Nanobody mutations against a Pcc1-like KEOPS subunit

The starting design is a 124-residue nanobody that sets all three CDR loops against a helical face of its target, the Pcc1-like subunit of the KEOPS complex from TACK group archaea.

Target sequence: MIEIEIRLRGDKEFLNLITLSLKPDYKDILFERTDDTLLVKFSADEITKARAMFNTITRLVQSITDIYTLAKEENLFR

Starting nanobody: QVQLVESGGGLVQAGDSLTLSCAASGRTSSIRLDGWFRQHPGKEREFVASILVPVGSPYYADSVKGRFTISRDDVKNMVYLQMNSLKPEDTAVYYCAAFAINRGSPGNPPAAYWGQGTQVTVSS

Predicted starting complex, target first:
């Protein structure tokens, strides 16, 4: 059993965006929230499966971060 | 293939109100930023308003805060821009846009989709 915990820190809106974007599609993932921290927890029985899920989640978090950054910038594309 | 079509533009008087609509067809990501941009003659496109999906947070350029309101209808797949207290300076071609997660290639930059634009003209 391999357990992975991803700790994300950010403002409330960012952490809400991560949770609302991922939670509906990933029933096996646990999302635990405090004021400025979101814990994303999952497990796998093999390292290959654990790595695949970690890569998927972190790439999605990168894409969501790009959307959030775009939303917060005053000059959204020139 | 996502297509965006604006409607509701036209000629109005200063002080009037106008609602722009943006209809999206095709499959859009549930994680995206929907927005309105405008382009004055001879100038680059500038940001007007946007709304984050699924959170629903709106964002506005300083020049339109308090006068314009962005909203969406997820059932109809529509994005709206309510424009109140219009000024001659608001005269522009208005474009709707969507910046969506590329689900085929997670981690890549957002896919950008643009409408063809609708003219808004505000006379004195």
């Amino acid at each position: 059993m391999i357990e992975i915990e991803i700790r994300l820190r950010g403002d409330k809106e960012f952490l809400n965006l991560i949770t609302l974007s991922l939670k509906p599609d990933y029933k096996d993932i646990l999302f635990e929230r405090t004021d400025d921290t979101l814990l994303v927890k999952f497990s796998a029985d093999e390292i290959t499966k654990a790595r695949a899920m970690f890569n998927t989640i972190t790439r999605l978090v990168q894409s969501i971060t790009d959307i959030y950054t775009l939303a917060k910038e005053e000059n959204l594309f020139r | 293939q996502v297509q965006l079509v604006e409607s509701g533009g036209g000629l109005v008087q200063a002080g009037d109100s106008l609602t722009l609509s943006c209809a999206a067809s095709g499959r859009t990501s549930s994680i995206r930023l929907d927005g309105w941009f405008r382009q004055h003659p001879g100038k680059e496109r500038e940001f007007v308003a946007s709304i984050l999906v699924p959170v629903g947070s709106p964002y506005y350029a300083d020049s339109v805060k308090g006068r314009f309101t962005i909203s969406r209808d997820d059932v109809k797949n529509m994005v709206y821009l309510q424009m109140n207290s219009l000024k001659p300076e608001d005269t522009a071609v208005y474009y709707c846009a969507a910046f969506a997660i590329n689900r085929g290639s997670p981690g890549n930059p957002p896919a950008a989709y643009w409408g063809q634009g609708t003219q808004v003209t505000v006379s004195s």

Numbering runs sequentially along each chain and follows no antibody scheme. CDR1 and CDR2 cover a largely hydrophobic stretch that includes target Leu17, Leu20, Ile64, Tyr68 and Ala71, with nanobody Ser57 and Tyr59 hydrogen bonding to target Glu13. CDR3 follows the target from Arg59 past Ile67 to Phe77, and its Arg103 forms a salt bridge with target Asp25.

All structures and binding verdicts here are computed, and none has been tested by experiment. Each trial mutates the nanobody and is compared with the working design, meaning the best one up to that point.

1. L33Q + Y59W. Leu33 in CDR1 rests against target Leu70 and Ala71, while Tyr59 in CDR2 hydrogen bonds to target Glu13 and lies over Ala71 and Lys72. The pair is strongly disfavored by the calculation and is dropped. The variant cannot be placed reliably on the target. Glutamine brings a polar amide to a greasy patch and tryptophan lacks the tyrosine hydroxyl, so either could be responsible.

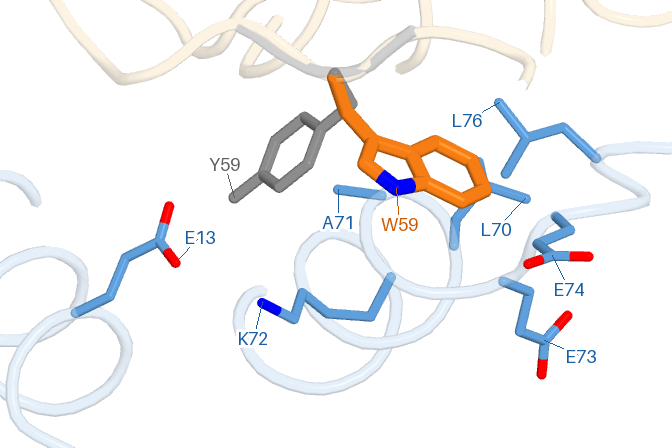
Y59W laid onto the earlier pose near target Glu13, Ala71 and Lys72, with the old side chain gray, the new one orange and target residues blue. These views use one predicted model apiece and draw its polar contacts as dashes; some don't hold up in repeat predictions, and the text doesn't count them.

2. V55I + P106D + N108P. Val55 in CDR2 touches target Leu17. In CDR3, Pro106 sits against target Arg59, and Asn108 grazes Ser63 and Asp66. This combination is expected to be a much weaker binder and is set aside. No dependable binding mode emerges. Moving a proline and adding a charge could disturb CDR3, but the three effects cannot be separated here.

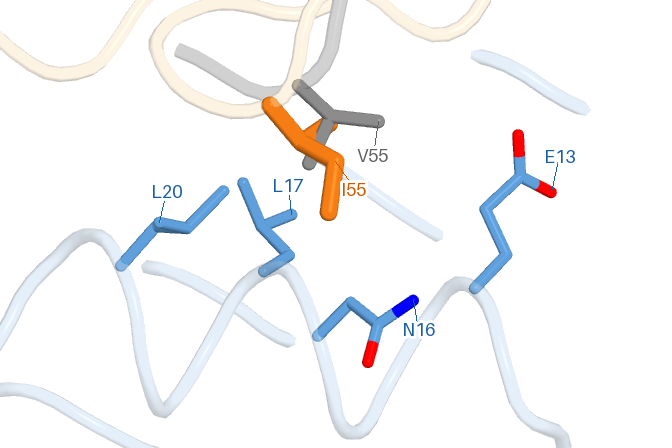
V55I beside target Glu13, Asn16, Leu17 and Leu20.

3. L52N + G107P. Leu52 in CDR2 nestles among target Leu17, Tyr68 and Ala71, and the backbone of Gly107 in CDR3 hydrogen bonds to target Arg59 and Ser63. By the score the variant is far inferior, so the working design stands. Its placement is uncertain. Asparagine is a poor match for hydrophobic neighbors, and proline removes a backbone NH and restricts the loop, making both plausible causes.

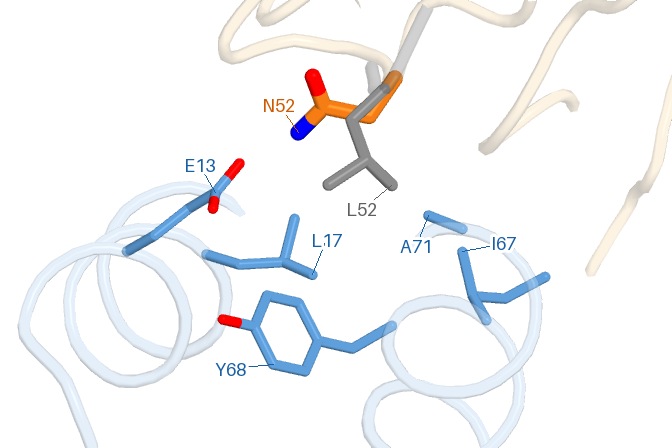
L52N laid onto the earlier pose, near target Leu17, Tyr68 and Ala71.

4. L52F + Y59M. Leu52 contacts target Leu17, Tyr68 and Ala71, and Tyr59 contacts target Glu13, Ala71 and Lys72. Together the mutations are predicted to be highly deleterious, and neither is kept. The model finds no convincing complex. Phenylalanine may be too bulky for the leucine's site, and methionine cannot replace the hydroxyl's bond to Glu13.

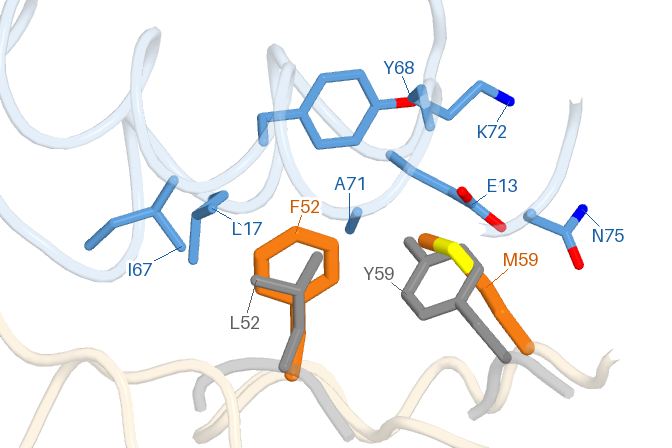
L52F and Y59M with target Glu13, Leu17, Tyr68, Ala71 and Lys72.

5. P106D. This time Pro106, which leans on target Arg59, is changed alone. The mutation is predicted to be very harmful and is discarded. An aspartate beside an arginine might suggest a salt bridge, yet no reliable pose appears. This part of CDR3 may prefer a nonpolar residue. The mutation could account for the loss in trial 2 by itself.

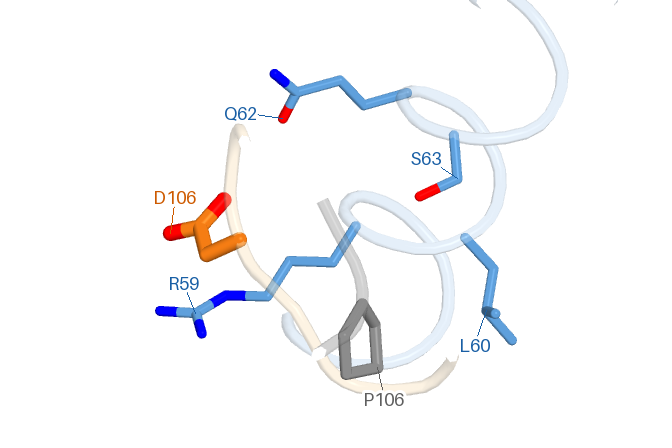
P106D laid onto the earlier pose, beside target Arg59, Leu60, Gln62 and Ser63.

6. I31L + Y59T + G107R. Ile31 in CDR1 touches target Ser21 and Ile64. Tyr59 bonds to target Glu13 and covers Ala71 and Lys72, while Gly107 makes backbone bonds to target Arg59 and Ser63. The calculation disfavors the set, and it goes no further. Leu31 keeps the old contacts and adds target Leu17, and Leu52 picks up target Glu13. However, Thr59 loses the hydrogen bond and only skims Ala71 and Lys72, and Arg107 has no lasting contact. The lost bonds probably outweigh the added packing.

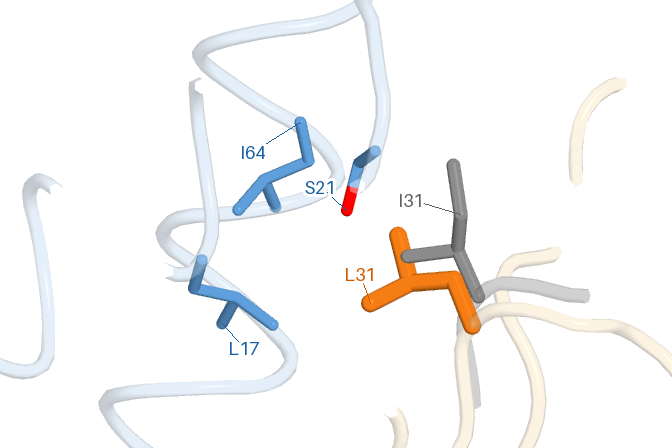
I31L against target Leu17, Ser21 and Ile64.

7. V53P + G107A. Val53 in CDR2 just brushes target Leu17, and Gly107 holds its backbone against target Arg59 and Ser63. A much weaker binder is expected, so both mutations are left behind. The docking is unresolved. Even a methyl group may be too much at position 107, but the new proline could equally distort CDR2.

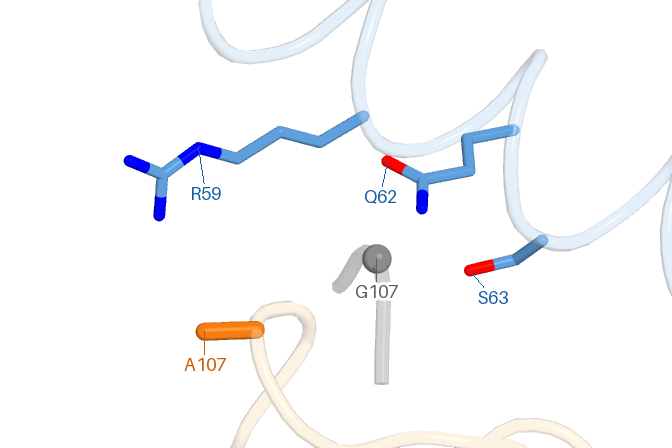
G107A laid onto the earlier pose, by target Arg59, Gln62 and Ser63.

8. P109R. Pro109 in CDR3 has no persistent contact with the target. Its replacement is far inferior by the score and is not adopted. No trustworthy pose results, and direct contacts do not explain why. A long, positive side chain may upset the loop's shape or charge balance.

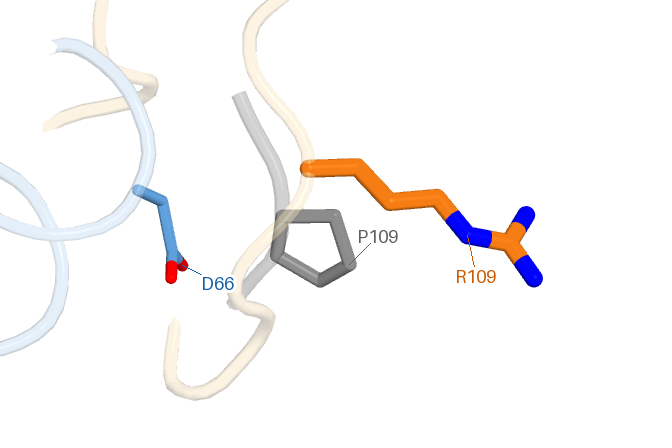
P109R near target Asp66.

9. P54S. Pro54 in CDR2 lies against target Leu20. Serine here is predicted to be strongly deleterious, and the proline stays. The variant has no well-defined position on the target. The ring probably both braces CDR2 and offers a compact nonpolar surface to Leu20, and serine does neither.

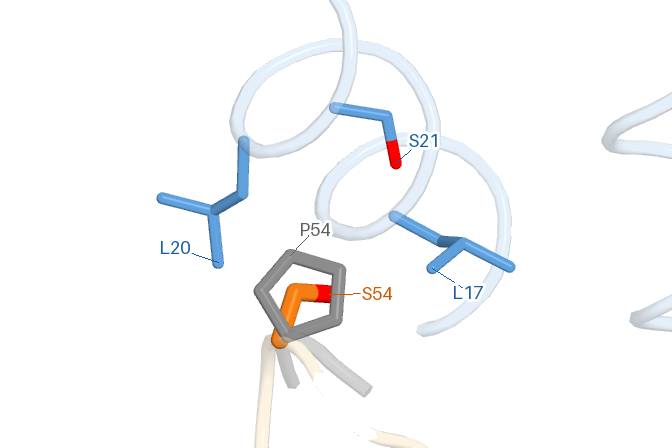
P54S laid onto the earlier pose, next to target Leu17, Leu20 and Ser21.

10. F99E. Phe99 in CDR3 meets target Leu70 and Phe77. The change is predicted to be harmful and is not retained. The model cannot settle on a complex, likely because a carboxylate is costly to bury and cannot stand in for an aromatic ring between hydrophobic partners.

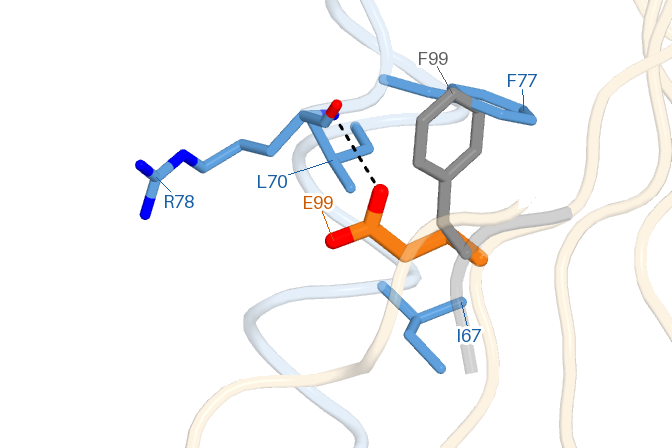
F99E near target Ile67, Leu70, Phe77 and Arg78.

11. I101A. Ile101 in CDR3 rests on target Ser63. The alanine version is inferior by the score, leaving the working design unchanged. Ala101 touches target Ile67 instead, and Gly107 loses its backbone hydrogen bond to Ser63. The larger side chain seems to help seat the loop against this helix.

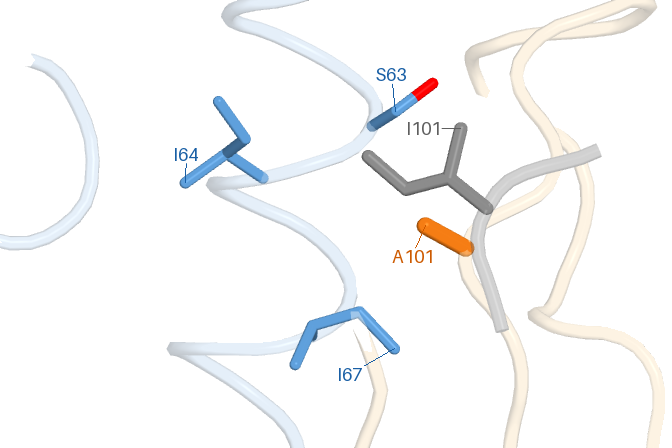
I101A with target Ser63, Ile64 and Ile67.

12. N102P + P106I. In CDR3, Asn102 makes no regular target contact and Pro106 abuts target Arg59. The pair is favored by the calculation and becomes the working design. Ile106 lies against target Arg59 and Leu60 and forms a backbone hydrogen bond to Arg59. Elsewhere, Ile31 gains target Ile67 and Pro110 gains target Leu70. Isoleucine supplies hydrophobic reach and a backbone NH that proline lacks, while Pro102, still out of contact, may stiffen the loop. Either or both could underlie the gain.

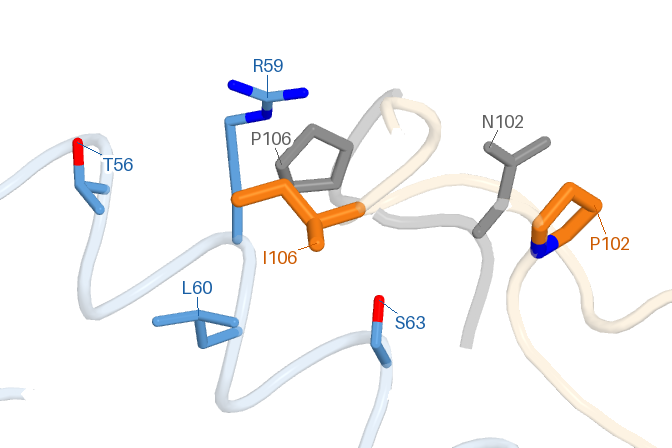
P106I and N102P, with target Thr56, Arg59, Leu60 and Ser63.

13. L52Y. Leu52, set among target Leu17, Tyr68 and Ala71, is now changed alone. Tyrosine is heavily disfavored by the calculation, so leucine remains. No credible pose is found. Taken with the asparagine and phenylalanine variants, which carried other mutations, this suggests a site suited to a medium-sized aliphatic side chain.

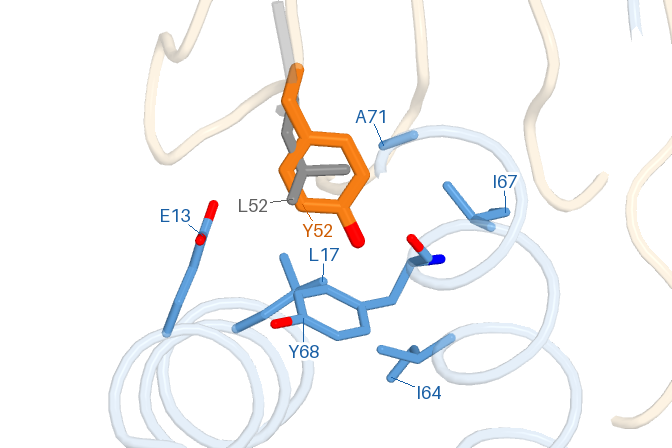
L52Y among target Glu13, Leu17, Ile67, Tyr68 and Ala71.

14. V55I. In the working design, Val55 touches target Leu17 and Leu20. The variant is expected to be a stronger binder and is carried forward. Ile55 keeps both contacts and extends to target Glu13 and Asn16, so the extra carbon probably fills space along that helix. The same mutation was in trial 2, where its companions may have masked any benefit.

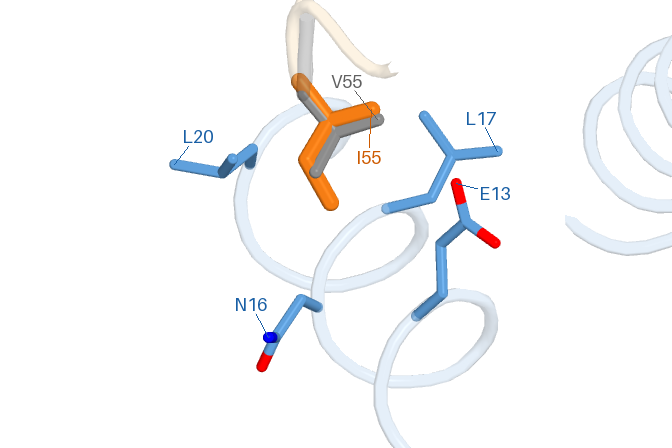
V55I alongside target Glu13, Asn16, Leu17 and Leu20.

15. I106D. Ile106 contacts target Arg59 and Leu60, with a backbone bond to Arg59. Aspartate is predicted to be deleterious and is not taken up. Asp106 trades those contacts for target Thr56, and Gly107 loses its bond to target Ser63. Pro110 moves from target Leu70 to Ser63, while Phe99 gains target Ile67. As in trial 5, the charge appears to unseat this part of CDR3.

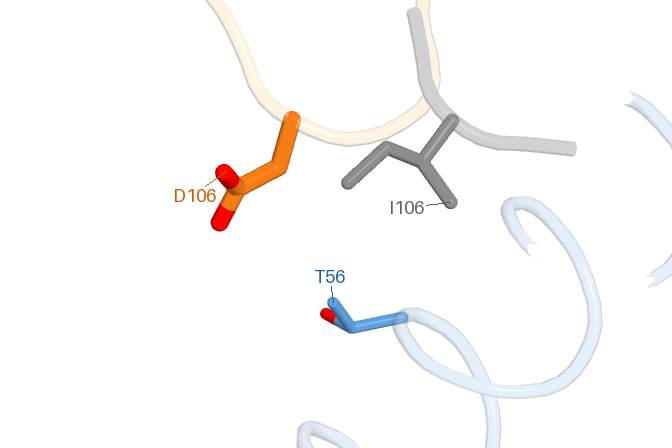
I106D near target Thr56, with the old binder laid onto the new pose.

16. R32V + D34M + P109E. In CDR1, Arg32 lightly touches target Ile67 and Asp34 has no stable target contact, while Pro109 in CDR3 now grazes target Asp66. The trio is predicted to be beneficial and forms the new working design. Val32 sits against target Leu17 and Ile67, Met34 stays out of contact, and Glu109 skims target Ser63. Leu33 and Phe99 gain target Ile67, and Pro54 gains target Leu17. Ile31 gives up target Ile64 and Ile67, and Leu33 gives up target Leu70. Swapping a charge for valine on this hydrophobic patch is an appealing explanation, but no trial isolates it.

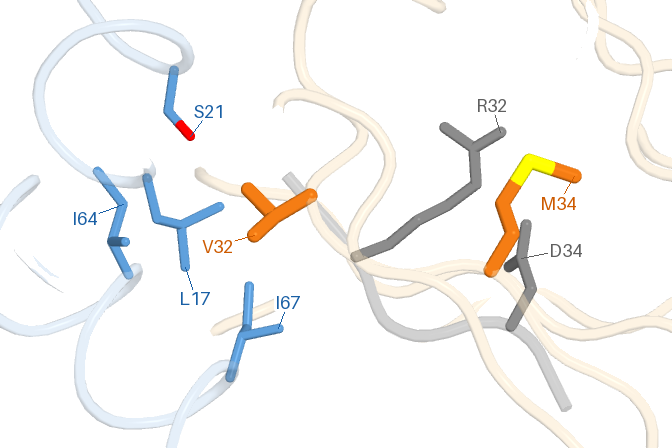
R32V and D34M, with target Leu17, Ser21, Ile64 and Ile67.

17. I106D. The mutation is tried in the updated working design, where Ile106 no longer makes sustained target contact. It is predicted to be severely harmful, and isoleucine is retained. Asp106 makes no steady contact either, but the pose shifts: Ile101 loses target Leu60 and Asn108 loses target Arg59. The effect therefore looks indirect, perhaps acting through the conformation of CDR3.

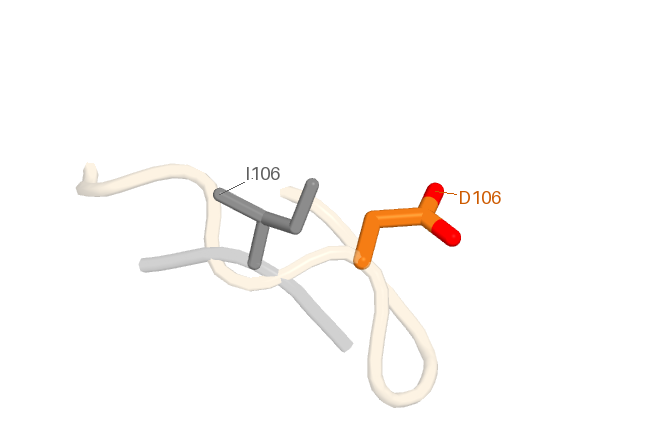
I106D with the old binder laid onto the new pose, and no target residue close enough to be drawn.

18. P54M. Pro54 now touches both target Leu17 and Leu20. The score rates methionine far inferior, and it is dropped. The complex cannot be modelled with confidence. Since polar serine and hydrophobic methionine both fare badly, the compact shape and backbone restraint of proline probably matter more than greasiness alone.

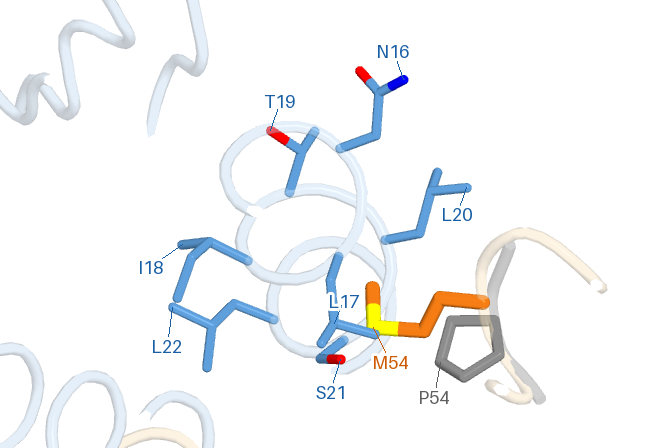
P54M laid onto the earlier pose, near target Asn16, Leu17, Leu20 and Ser21.

The best design overall comes from trial 16 and carries R32V + D34M + V55I + N102P + P106I + P109E. It is far superior to the start by the score, although its predicted interface is only moderately confident.

Final nanobody: QVQLVESGGGLVQAGDSLTLSCAASGRTSSIVLMGWFRQHPGKEREFVASILVPIGSPYYADSVKGRFTISRDDVKNMVYLQMNSLKPEDTAVYYCAAFAIPRGSIGNEPAAYWGQGTQVTVSS

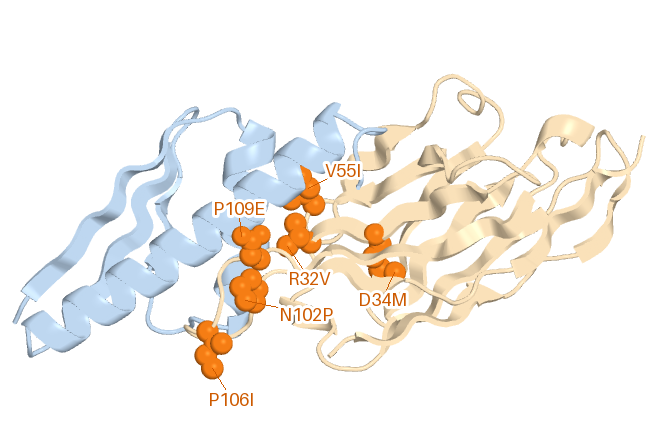
The whole final complex, with the target pale blue, the binder pale orange and side chains that differ from the start as orange spheres.

For this target, the predictions favor compact nonpolar side chains over the patch formed by its Leu17, Leu20, Ile67, Tyr68 and Ala71. Nanobody Val32, Leu33, Leu52, Pro54 and Ile55 cover it, with the clearest evidence for leucine at 52, proline at 54 and isoleucine at 55. At the edge, nanobody Ser57 and Tyr59 hydrogen bond to target Glu13. Every variant replacing Tyr59 ranks lower, though each carries other mutations too.

In CDR3, the predictions favor aromatic Phe99 against target Ile67 and Phe77, and a sizeable aliphatic Ile101 against target Leu60 and Ile64. Nanobody Asn108 and Pro110 meet target Arg59, Asp66 and Ile67, while framework Phe37 and Phe47 reach target Phe77 and Glu74, respectively. Position 106 does well with a nonpolar residue even when it makes no direct contact. Glycine is the cautious choice at 107, although it is never changed alone.

The calculations argue against aromatic bulk at nanobody position 52, replacing Pro54, shrinking Ile101, glutamate at 99, arginine at 109 and, most consistently, aspartate at 106.